The target is a glutaminase from Bacillales, an enzyme that converts glutamine to glutamate, and the sequence used here may be a single domain of it. Every structure and every outcome described below is computed, and none has been measured at the bench.

Target sequence: MQKTLQRYIEKNRAIAVQGEVADYIPELRKASVNTLGATVATADGDVVSAGDCSTQMTMQSVSKVMTLILALMDLGEEAVFSRVGMEPTGDPFNSIYKLEVRREAKPLNPMINAGAIAVSSMIVGKSVEDRLERIMDLVRVMSGNPDISYSREVYESEAAYGDRNRALAYFLKEHGMIEDVEEVLDLYFRQCAIVVTCEDLAKIGLCLAQFGRNAEGRQVVPPDIARLVKTFMVTCGMYDESGEFAIRVGIPAKSGVSGAIMASVPNRMGIGVVGPALNKRGNSVAGVKLLEDIAREWELSIF

The binder is a minibinder of 74 residues, and the starting design is as follows.

Starting design: MMTDEELRGRARRLERLLLWFENEVSGAGEILTPEFDRRLAALFDENGVTEEEKAAYYRIIERVKAHRRAVEAR

Computed backbone of the complex, before any changes:
């Protein structure tokens, strides 16, 4: 397993030059184009790492999985999905057809930025700090890493230069979808800045693959929520490439603009990838190809 | 008081505009440009957006511009 992972990392590292490191905020520009690393955590208890697997990265959009889990645990499906939809983005015909019967607008799904901001507004807690701590505690228990924290530097960079997310939050407020823009954005920017490694992501993915049991055997996420979240990862997890990724790779995954990919293969393994060079859809160029190779080699497709 | 049809029409416009914001700005795109303003205006025309609704959207853009100006003044 380790030698196979190393071989595919070496094969796919050269592809990274076809991508670009995210640069919409200064702190993301600091990543190296050539970085490629991965960790696999198996249901049998093996942890296998290769390449630049010790590189720290921020979760970015991968954190949307964590906040969706917490919102579902706090409020239940009916409350959450009254405020955010279940449909993937992209197809105008599907969007128009699905929306025509509704009297109140809501974000399309919880894996796009507008949806994730709405979901973050639902997280129960006494303060932004309390809500962030609940999110980080979930990351800690799912990963088995008690030292999970967030990057103040990335958070501050997002808060200063995250114009698109700020516009989305003001849009949501203007139309009654959230109440407190600055409080919600403060939480959202902090959750995106949570720092992880490939091993942390692999173990979170393994927890989902085991329907909410972490590596220590504790049930830390209800099984029905773990299943539901993996379903959203299949349909919405890889930005505009979710459909193609489901066809070519065939495993639940969530990407982030740091070049992170967290994958969850039901009953088998979790996979964490770091590859900061992104394609035009916002996904790691080398990371996607690495996962395609591994999924073929180990027959990981759930289809 | 708005009728059910008017409420559904408003909901469709808002969801299309929200989807458009997500699609147009999901990458590293810039939203503080005249080009973005022109695309937004065209989208308003396509969706029958009222003058009151347009004003709400322009308040959003102005808030983002004001925030960026405050950051750059630091």
């Amino acid at each position: 397993m380790q030698k196979t992972l190393q071989r595919y990392i070496e094969k796919n590292r050269a592809i990274a030059v076809q991508g670009e490191v995210a640069d919409y905020i200064p702190e993301l520009r600091k990543a190296s184009v050539n970085t490629l690393g991965a960790t696999v955590a198996t249901a049998d208890g093996d942890v296998v790492s290769a390449g630049d697997c010790s590189t720290q990265m921020t979760m970015q959009s991968v954190s949307k999985v964590m906040t969706l889990i917490l919102a579902l645990m706090d409020l239940g499906e009916e409350a959450v999905f009254s405020r955010v939809g279940m449909e993937p983005t992209g197809d105008p015909f599907n969007s128009i057809y699905k929306l025509e019967v509704r009297r109140e607008a809501k974000p399309l799904n919880p894996m796009i930025n507008a949806g994730a901001i709405a979901v973050s507004s639902m997280i129960v807690g006494k303060s932004v700090e309390d809500r962030l701590e609940r999110i980080m505690d979930l990351v800690r228990v799912m990963s088995g890493n008690p030292d999970i924290s967030y990057s103040r530097e990335v958070y501050e960079s997002e808060a200063a230069y995250g114009d698109r997310n700020r516009a989305l939050a003001y849009f949501l407020k203007e139309h009654g979808m959230i109440e407190d823009v600055e409080e919600v954005l403060d939480l959202y920017f902090r959750q995106c800045a949570i720092v992880v490694t490939c091993e942390d992501l692999a173990k979170i993915g393994l927890c989902l693959a085991q329907f909410g049991r972490n590596a220590e055997g504790r049930q830390v996420v209800p099984p029905d929520i773990a299943r539901l979240v993996k379903t959203f990862m299949v349909t919405c997890g890889m930005y505009d490439e979710s459909g193609e990724f489901a066809i070519r790779v065939g495993i639940p995954a969530k990407s982030g603009v740091s070049g992170a990919i967290m994958a969850s293969v039901p009953n088998r393994m979790g996979i964490g990838v770091v590859g900061p060079a992104l394609n035009k859809r916002g996904n790691s160029v080398a990371g996607v190809k690495l996962l395609e190779d591994i999924a073929r080699e180990w027959e990981l497709s759930i289809f | 008081m708005m009728t059910d049809e008017e409420l559904r029409g408003r909901a469709r416009r808002l969801e299309r505009l929200l989807l458009w914001f997500e699609n147009e700005v999901s990458g590293a795109g810039e939203i503080l440009t005249p080009e973005f303003d022109r695309r937004l205006a065209a989208l308003f025309d396509e969706n029958g957006v009222t003058e009151e609704e347009k004003a709400a959207y322009y308040r959003i853009i102005e808030r983002v511009k004001a925030h960026r100006r405050a950051v750059e003044a630091r």

The starting design meets the target mainly through its first and third helices, with help from the loop that follows helix 1. The N-terminal half of helix 1 runs along a target loop from E100 to L108. There the binder's D4 forms a salt bridge with the target's R103, and its E15 forms one with R102 while its side chain also hydrogen-bonds to the backbone of K106. Further along the helix, L18 and F21 are buried against target residues that include P107, A114, L168 and F171, and E22 hydrogen-bonds to the backbone of N113 and A114. In the loop, V25 and G27 use their own backbones to hydrogen-bond to R164. Helix 3 lies against the target helix that spans A159 to H175: I60 and V64 fill its greasy face, H67 hydrogen-bonds to R166, and R68 forms a salt bridge with D163. Each candidate below changes the best design so far, and its edits are carried forward only if it ranks higher.

The first candidate carries A11->I and R63->N, in helix 1 and helix 3. Its predicted affinity is lower, so the starting design stays in place. A11 sits against R103, E104 and A105, whereas I11 turns up against Y97 in a shifted pose. N63 keeps the contact with Y170 that R63 has. The salt bridge from E15 to R102 is lost, although H67 and R68 pick up hydrogen bonds to the target's backbone. The larger side chain at 11 may be what displaces the helix, but the two edits are not separated.

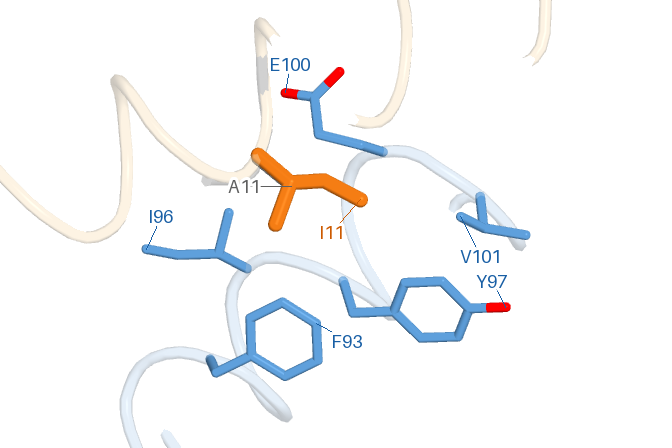
Close-up of A11->I, with the old binder laid onto the new pose: old side chain gray, new one orange, and the target's F93, I96, Y97, E100 and V101 blue. In every panel, a dashed line is a polar contact in that particular model; a bond that most other predictions lack is treated as absent in the text.

Next come E15->V in helix 1 and L32->R in the loop. Predicted affinity is much lower, and neither edit is kept. E15 has its salt bridge with R102 and its bond to the K106 backbone, while L32 rests on D163. The model finds no reliable placement for the variant, so its new contacts cannot be read. Valine has neither charge nor hydrogen-bonding groups in its side chain, so it cannot replace what E15 does; that is a plausible part of the loss, with the share of L32->R unknown.

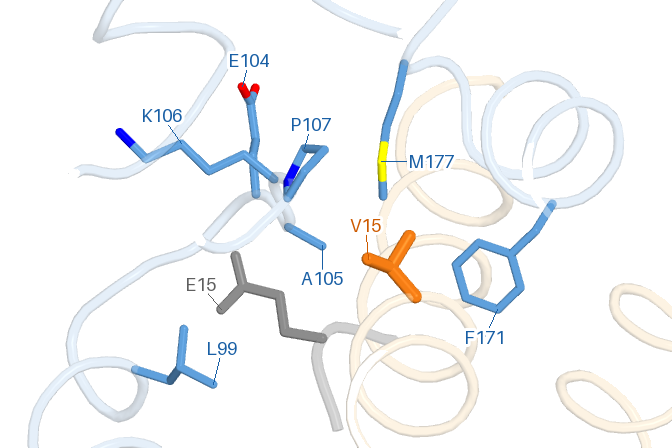
Close-up of E15->V, with the variant laid onto the earlier design's pose and the target's L99, E104, A105, K106, P107, F171 and M177 drawn.

Another candidate combines R8->A, near the start of helix 1, with I60->F in helix 3. Predicted affinity is again much lower, and the best design so far is unchanged. R8 lies along V101, R102 and R103, and I60 is buried among A167, Y170 and F171. No trustworthy pose emerges for the pair. Alanine gives up most of the reach of R8, and phenylalanine is bulkier than the isoleucine it replaces in a packed spot; either could contribute.

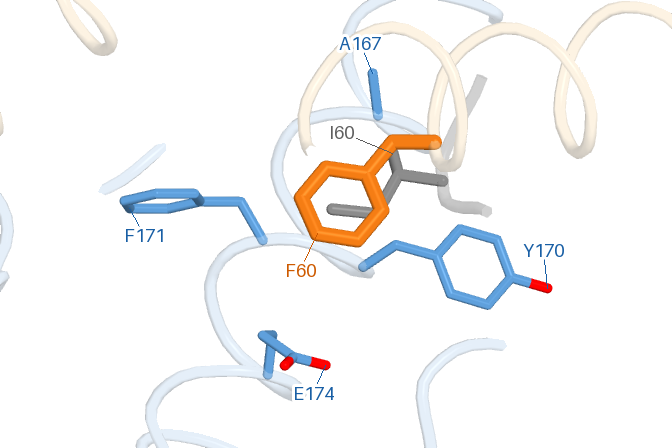
Close-up of I60->F, with the target's A167, Y170, F171 and E174 drawn.

L17->Y in helix 1 is then paired with R68->K in helix 3. The candidate's predicted affinity is much lower, so both edits are dropped. L17 only grazes F171, and Y17 rests on it more fully. K68 keeps the salt bridge with D163 but loses the contact with Y161. Elsewhere, E15 lets go of R102 and A56 of E174. Keeping the positive charge at 68 is evidently not enough in this pairing, and the contacts do not show which edit does the harm.

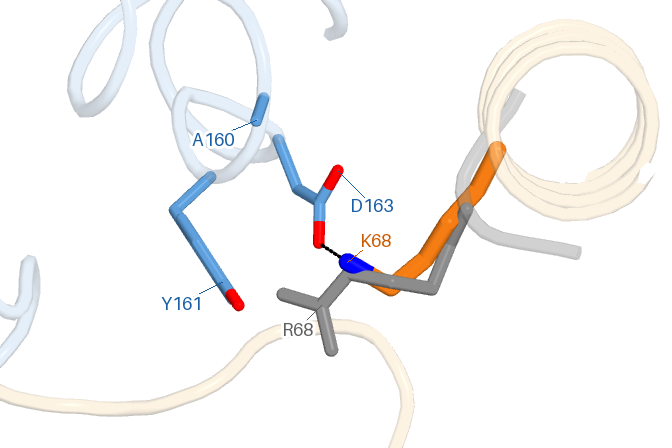
Close-up of R68->K, with the target's A160, Y161 and D163 drawn.

Position 68 changes again in the next candidate, this time as R68->F, together with F21->L in helix 1. Predicted affinity falls by a large margin, and the starting design still leads. F21 sits against L168 and F171, and R68 pairs with D163 while covering Y161. The variant has no pose firm enough to interpret. Phenylalanine cannot form the salt bridge with D163, which may explain part of the drop, though the smaller side chain at 21 may matter as well.

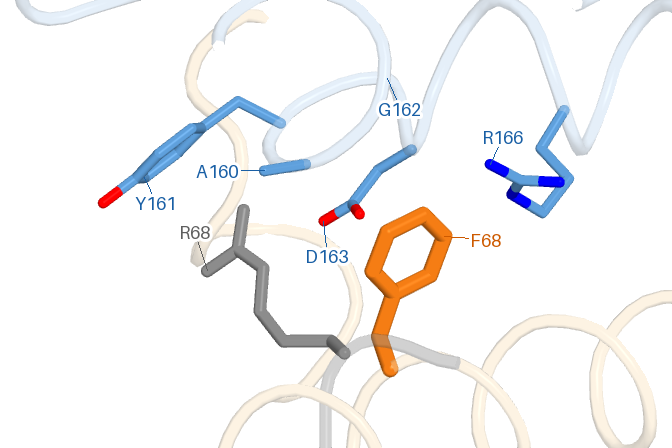
Close-up of R68->F, with the target's A160, Y161, G162, D163 and R166 drawn.

I60->V and R68->P, both in helix 3, are tried together. Predicted affinity is far lower here too, and neither edit is carried forward. I60 fills the space among A167, Y170 and F171, and R68 holds D163. Once more the model cannot place the binder with confidence. Proline tends to break a helix and carries no charge, so it is the likelier culprit, but valine is also smaller than isoleucine and its effect is not isolated.

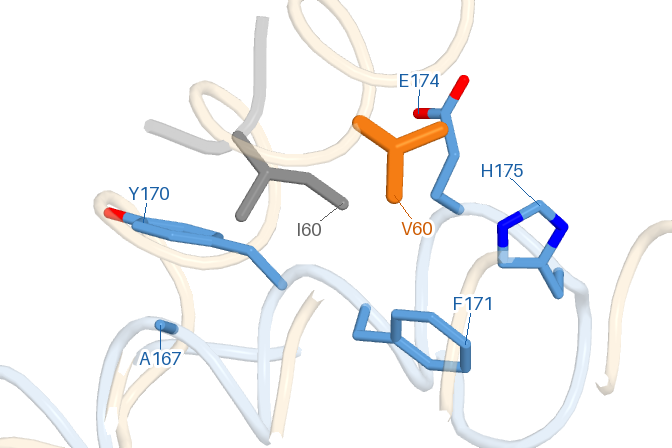
Close-up of I60->V, with the variant laid onto the earlier design's pose and the target's A167, Y170, F171, E174 and H175 drawn.

The next candidate brings R16->Q and L19->V, both in helix 1. Its predicted affinity is higher, and it becomes the best design so far, with both edits carried forward. R16 merely brushes I96, and Q16 makes an equally faint contact with P92. L19 is at the edge of L108, while V19 settles against it. The firmer nonpolar contact with L108 may help, but these changes are small and do not fully account for the gain.

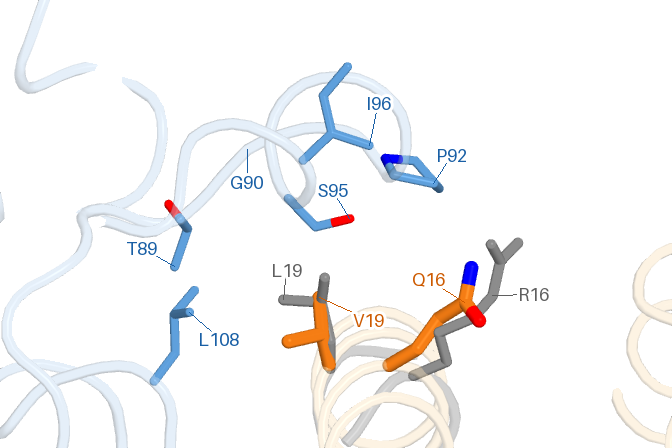
Close-up of L19->V and R16->Q, with the target's T89, G90, P92, S95, I96 and L108 drawn.

On this new background, E15->R is combined with F21->K, both in helix 1. Predicted affinity is much lower, and the edits are discarded. R15 loses the salt bridge with R102 and the bond to the K106 backbone, and lies against L99 and L108 instead. K21 leaves A167, L168 and F171 and only skims R164. The pose shifts, and D4, L7 and A11 lose contacts with the loop. Both edits put a positive charge near a target arginine, a likely source of repulsion, and F21->K also removes a greasy ring from a greasy pocket.

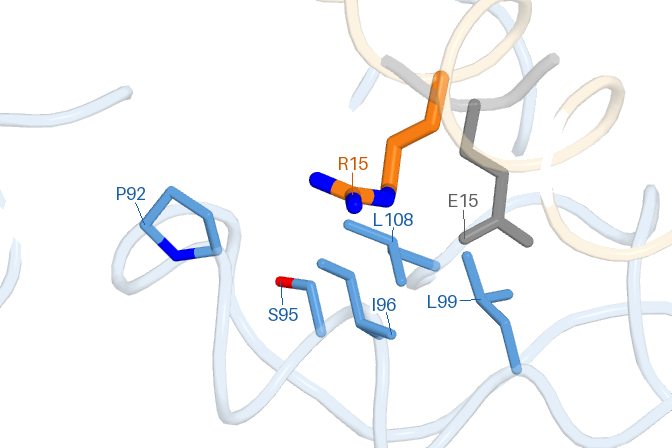
Close-up of E15->R, with the old binder laid onto the new pose and the target's P92, S95, I96, L99 and L108 drawn.

D4->E and L14->F, again in helix 1, make up the following candidate. Predicted affinity is higher, and both edits join the best design so far. E4 keeps the salt bridge with R103 that D4 has. L14 touches A105 and H175, and F14 adds F171 and L172 to these. Around it, R10 now rests on H175, Y57 hydrogen-bonds to H175, and I61 reaches F171, while E15 loses its bond to the K106 backbone. The broader aromatic side chain at 14 probably accounts for much of the gain, since the contacts of position 4 are unchanged.

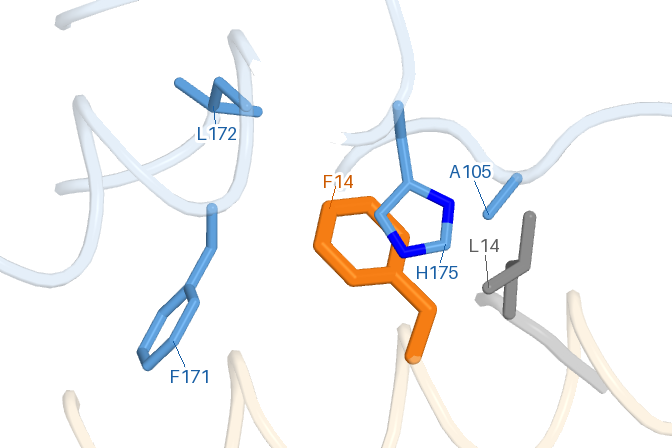
Close-up of L14->F, with the target's A105, F171, L172 and H175 drawn.

R8->E and F21->W come next. Predicted affinity is much lower, so the best design so far remains. E8 gains a salt bridge with R103, where R8 barely reaches R102. W21 rests on D163, R164 and A167 but gives up L168 and F171. As the contacts at 8 look better on paper, the loss at 21 is the more natural suspect: tryptophan appears too large to sit where phenylalanine does.

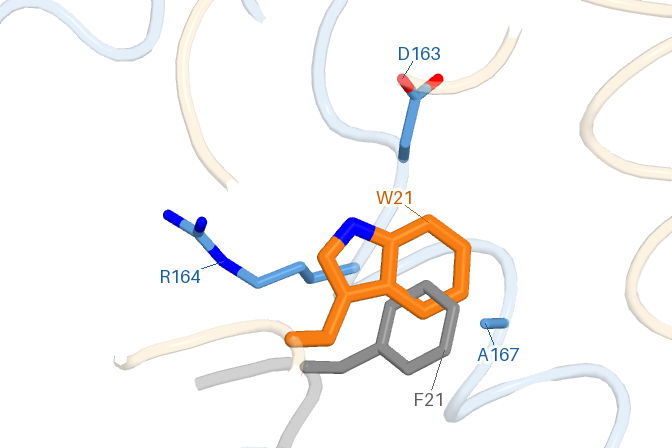
Close-up of F21->W, with the old binder laid onto the new pose and the target's D163, R164 and A167 drawn.

Two further helix 1 edits, E4->Y and L17->F, are then made together. The result is a lower predicted affinity, and neither is kept. E4 has its salt bridge with R103, while Y4 has no lasting contact with the target. F17 stays on F171, as L17 does. E15 recovers its bond to the K106 backbone, but R10 and Y57 lose H175. The missing negative charge opposite R103 is a reasonable explanation, though L17->F may share in it.

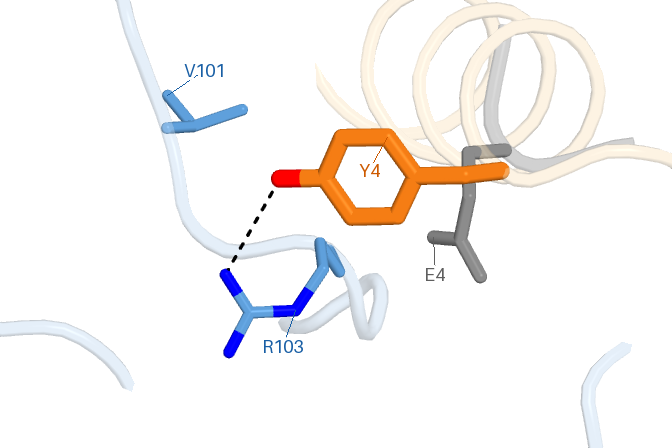
Close-up of E4->Y, with the target's V101 and R103 drawn.

A28->F in the loop is paired with H67->W in helix 3. Predicted affinity is much lower, and the best design so far holds. A28 just touches Y24, whereas H67 covers A160 and R166 and hydrogen-bonds to R166. The variant gives no dependable pose. Both edits add a good deal of bulk, which the site may not have room for, and nothing separates their effects.

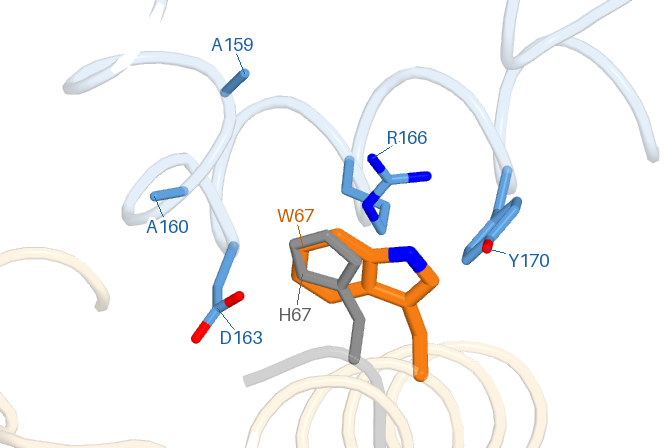
Close-up of H67->W, with the target's A159, A160, D163, R166 and Y170 drawn.

E15->Q and V25->F, in helix 1 and the loop, form the next candidate. Predicted affinity is higher, and both edits are carried forward. E15 has only its salt bridge with R102 by this stage; Q15 gives that up, but its side chain hydrogen-bonds to the backbone of K106 and lies on L108. V25 touches R164, and F25 covers both D163 and R164 while its backbone hydrogen-bonds to R164. F21 gains a backbone hydrogen bond to R164 as well. The larger surface of F25 is a likely contributor, but the edits are not tested apart.

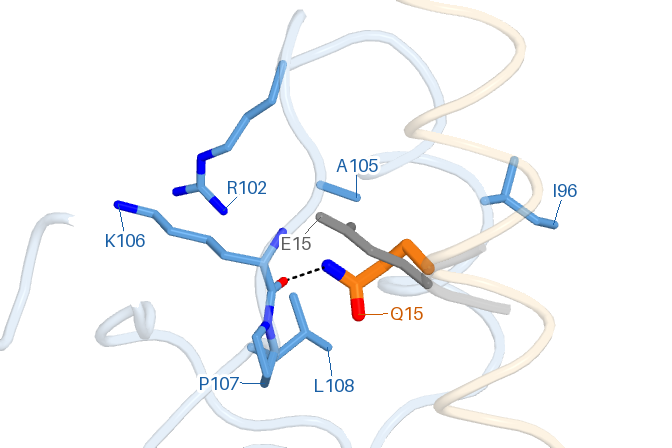
Close-up of E15->Q, with the target's I96, R102, A105, K106, P107 and L108 drawn.

L18->F in helix 1 now joins H67->L in helix 3. Predicted affinity is much lower, and both edits are left behind. F18 keeps P107 and A114 and adds L168, F171 and L172. L67, by contrast, loses the hydrogen bond to R166 and barely grazes that residue. E4 also lets go of R103. Leucine cannot hydrogen-bond through its side chain, which fits the loss at 67, while the fuller packing at 18 evidently does not make up for it.

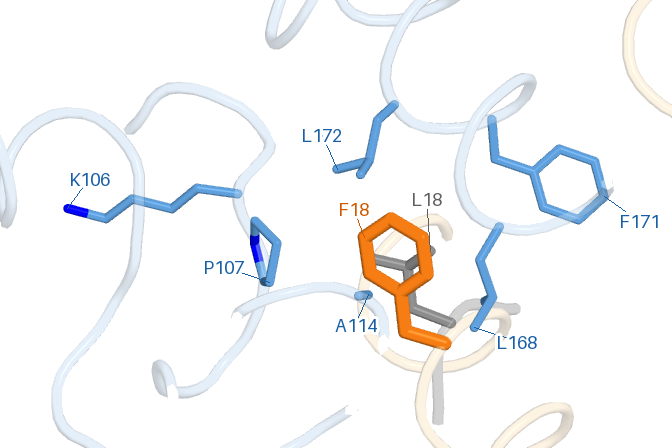
Close-up of L18->F, with the target's K106, P107, A114, L168, F171 and L172 drawn.

A11->Q and H67->Y follow. Predicted affinity is lower, and the best design so far is unchanged. A11 packs against E104 and A105; Q11 stays on A105 and hydrogen-bonds to the backbone of R102. Y67 keeps its hydrogen bond to R166 and adds one to the backbone of A159, but leaves A160. E4 loses its salt bridge with R103. The new hydrogen bonds do not pay for themselves, perhaps because the longer side chain at 11 disturbs the nearby E4.

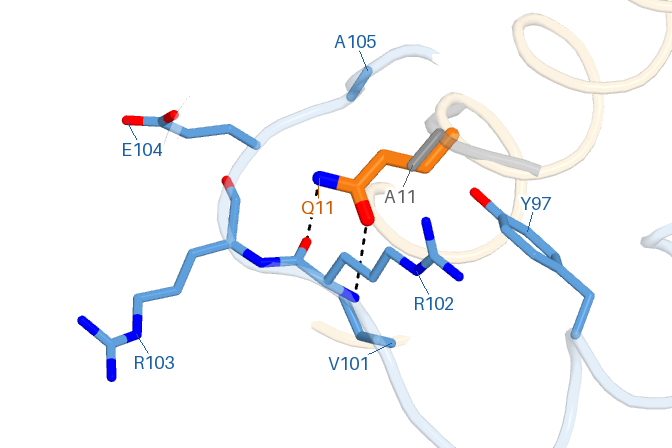
Close-up of A11->Q, with the target's Y97, V101, R102, R103, E104 and A105 drawn.

Another helix 1 pair is L18->N with E22->W. Predicted affinity is much lower, and neither edit survives. L18 is buried against P107 and A114, and N18 hardly touches the surface. E22 hydrogen-bonds to N113 and its backbone and rests on I112; W22 lies on N113 and Y239 instead, without those bonds. The pose shifts, and E4 again loses R103. A polar side chain in a greasy spot and the loss of a hydrogen-bonding acid are both sensible reasons.

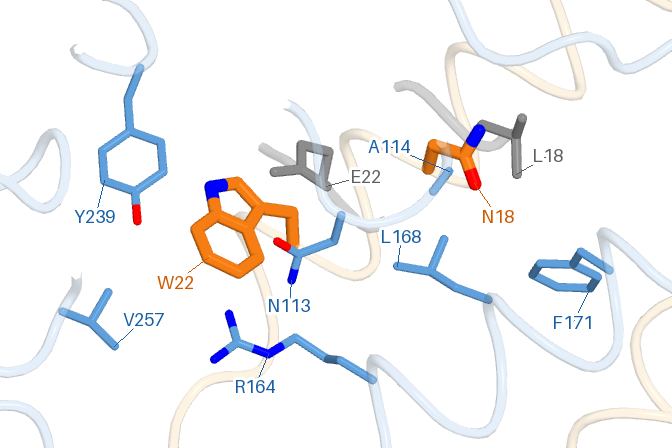
Close-up of E22->W and L18->N, with the target's N113, A114, R164, L168, F171, Y239 and V257 drawn.

G27->S in the loop is tried with A56->E in helix 3. Predicted affinity is lower, and the edits are not kept. S27 brushes D23 and Y24, much as G27 brushes Y24. E56 still lies on E174, as A56 does, but now brings a negative charge close to another. That repulsion is the likeliest reason for the drop.

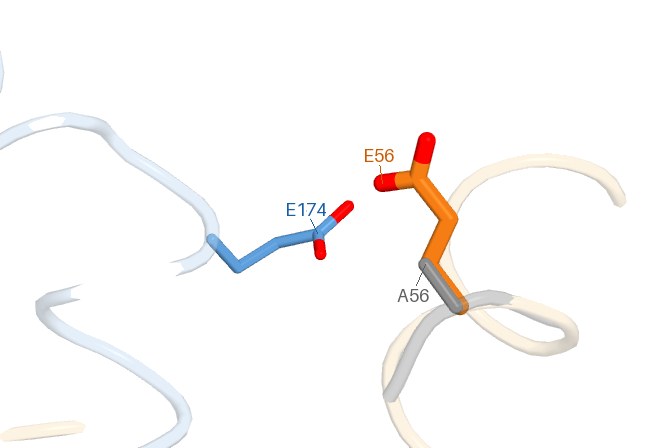
Close-up of A56->E, with the target's E174 drawn.

The overall best is therefore the candidate that introduced E15->Q and V25->F, which also carries R16->Q, L19->V, D4->E and L14->F. Its predicted affinity is far higher than that of the starting design, and its interface is modelled with confidence.

Final design: MMTEEELRGRARRFQQLLVWFENEFSGAGEILTPEFDRRLAALFDENGVTEEEKAAYYRIIERVKAHRRAVEAR

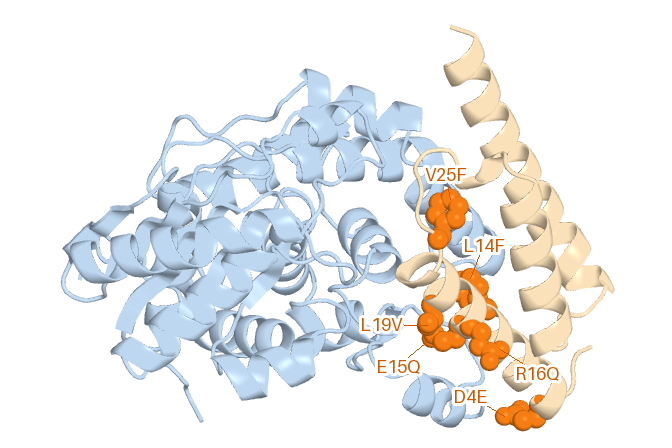
The whole final complex, with the target pale blue, the binder pale orange, and the side chains that differ from the starting design shown as orange spheres.

What this target wants, as far as the predictions go, is a helix 1 that matches its loop and a helix 3 that matches its long helix. Against the loop, they favor an acid at 4 to pair with R103, a small alanine at 11, and at 15 a side chain that can hydrogen-bond to the K106 backbone, with glutamine in the best design and valine and arginine both in candidates that fall far behind. Phenylalanine at 14 suits the patch formed by A105, F171, L172 and H175. Leucine at 18 and phenylalanine at 21 fill greasy ground, and every replacement tried there comes with a lower prediction. E22 is best left to N113, and a phenylalanine at 25 appears to suit D163 and R164.

In helix 3, the predictions favor isoleucine at 60, histidine at 67 facing R166, and arginine at 68 facing D163; even lysine at 68 comes with a large loss. What they advise against is added positive charge near R102 and R164, negative charge near E174, and extra bulk or polarity in the packed positions. Most of these edits were tested in pairs, so the lessons for single positions remain tentative, most of all where no confident pose could be modelled.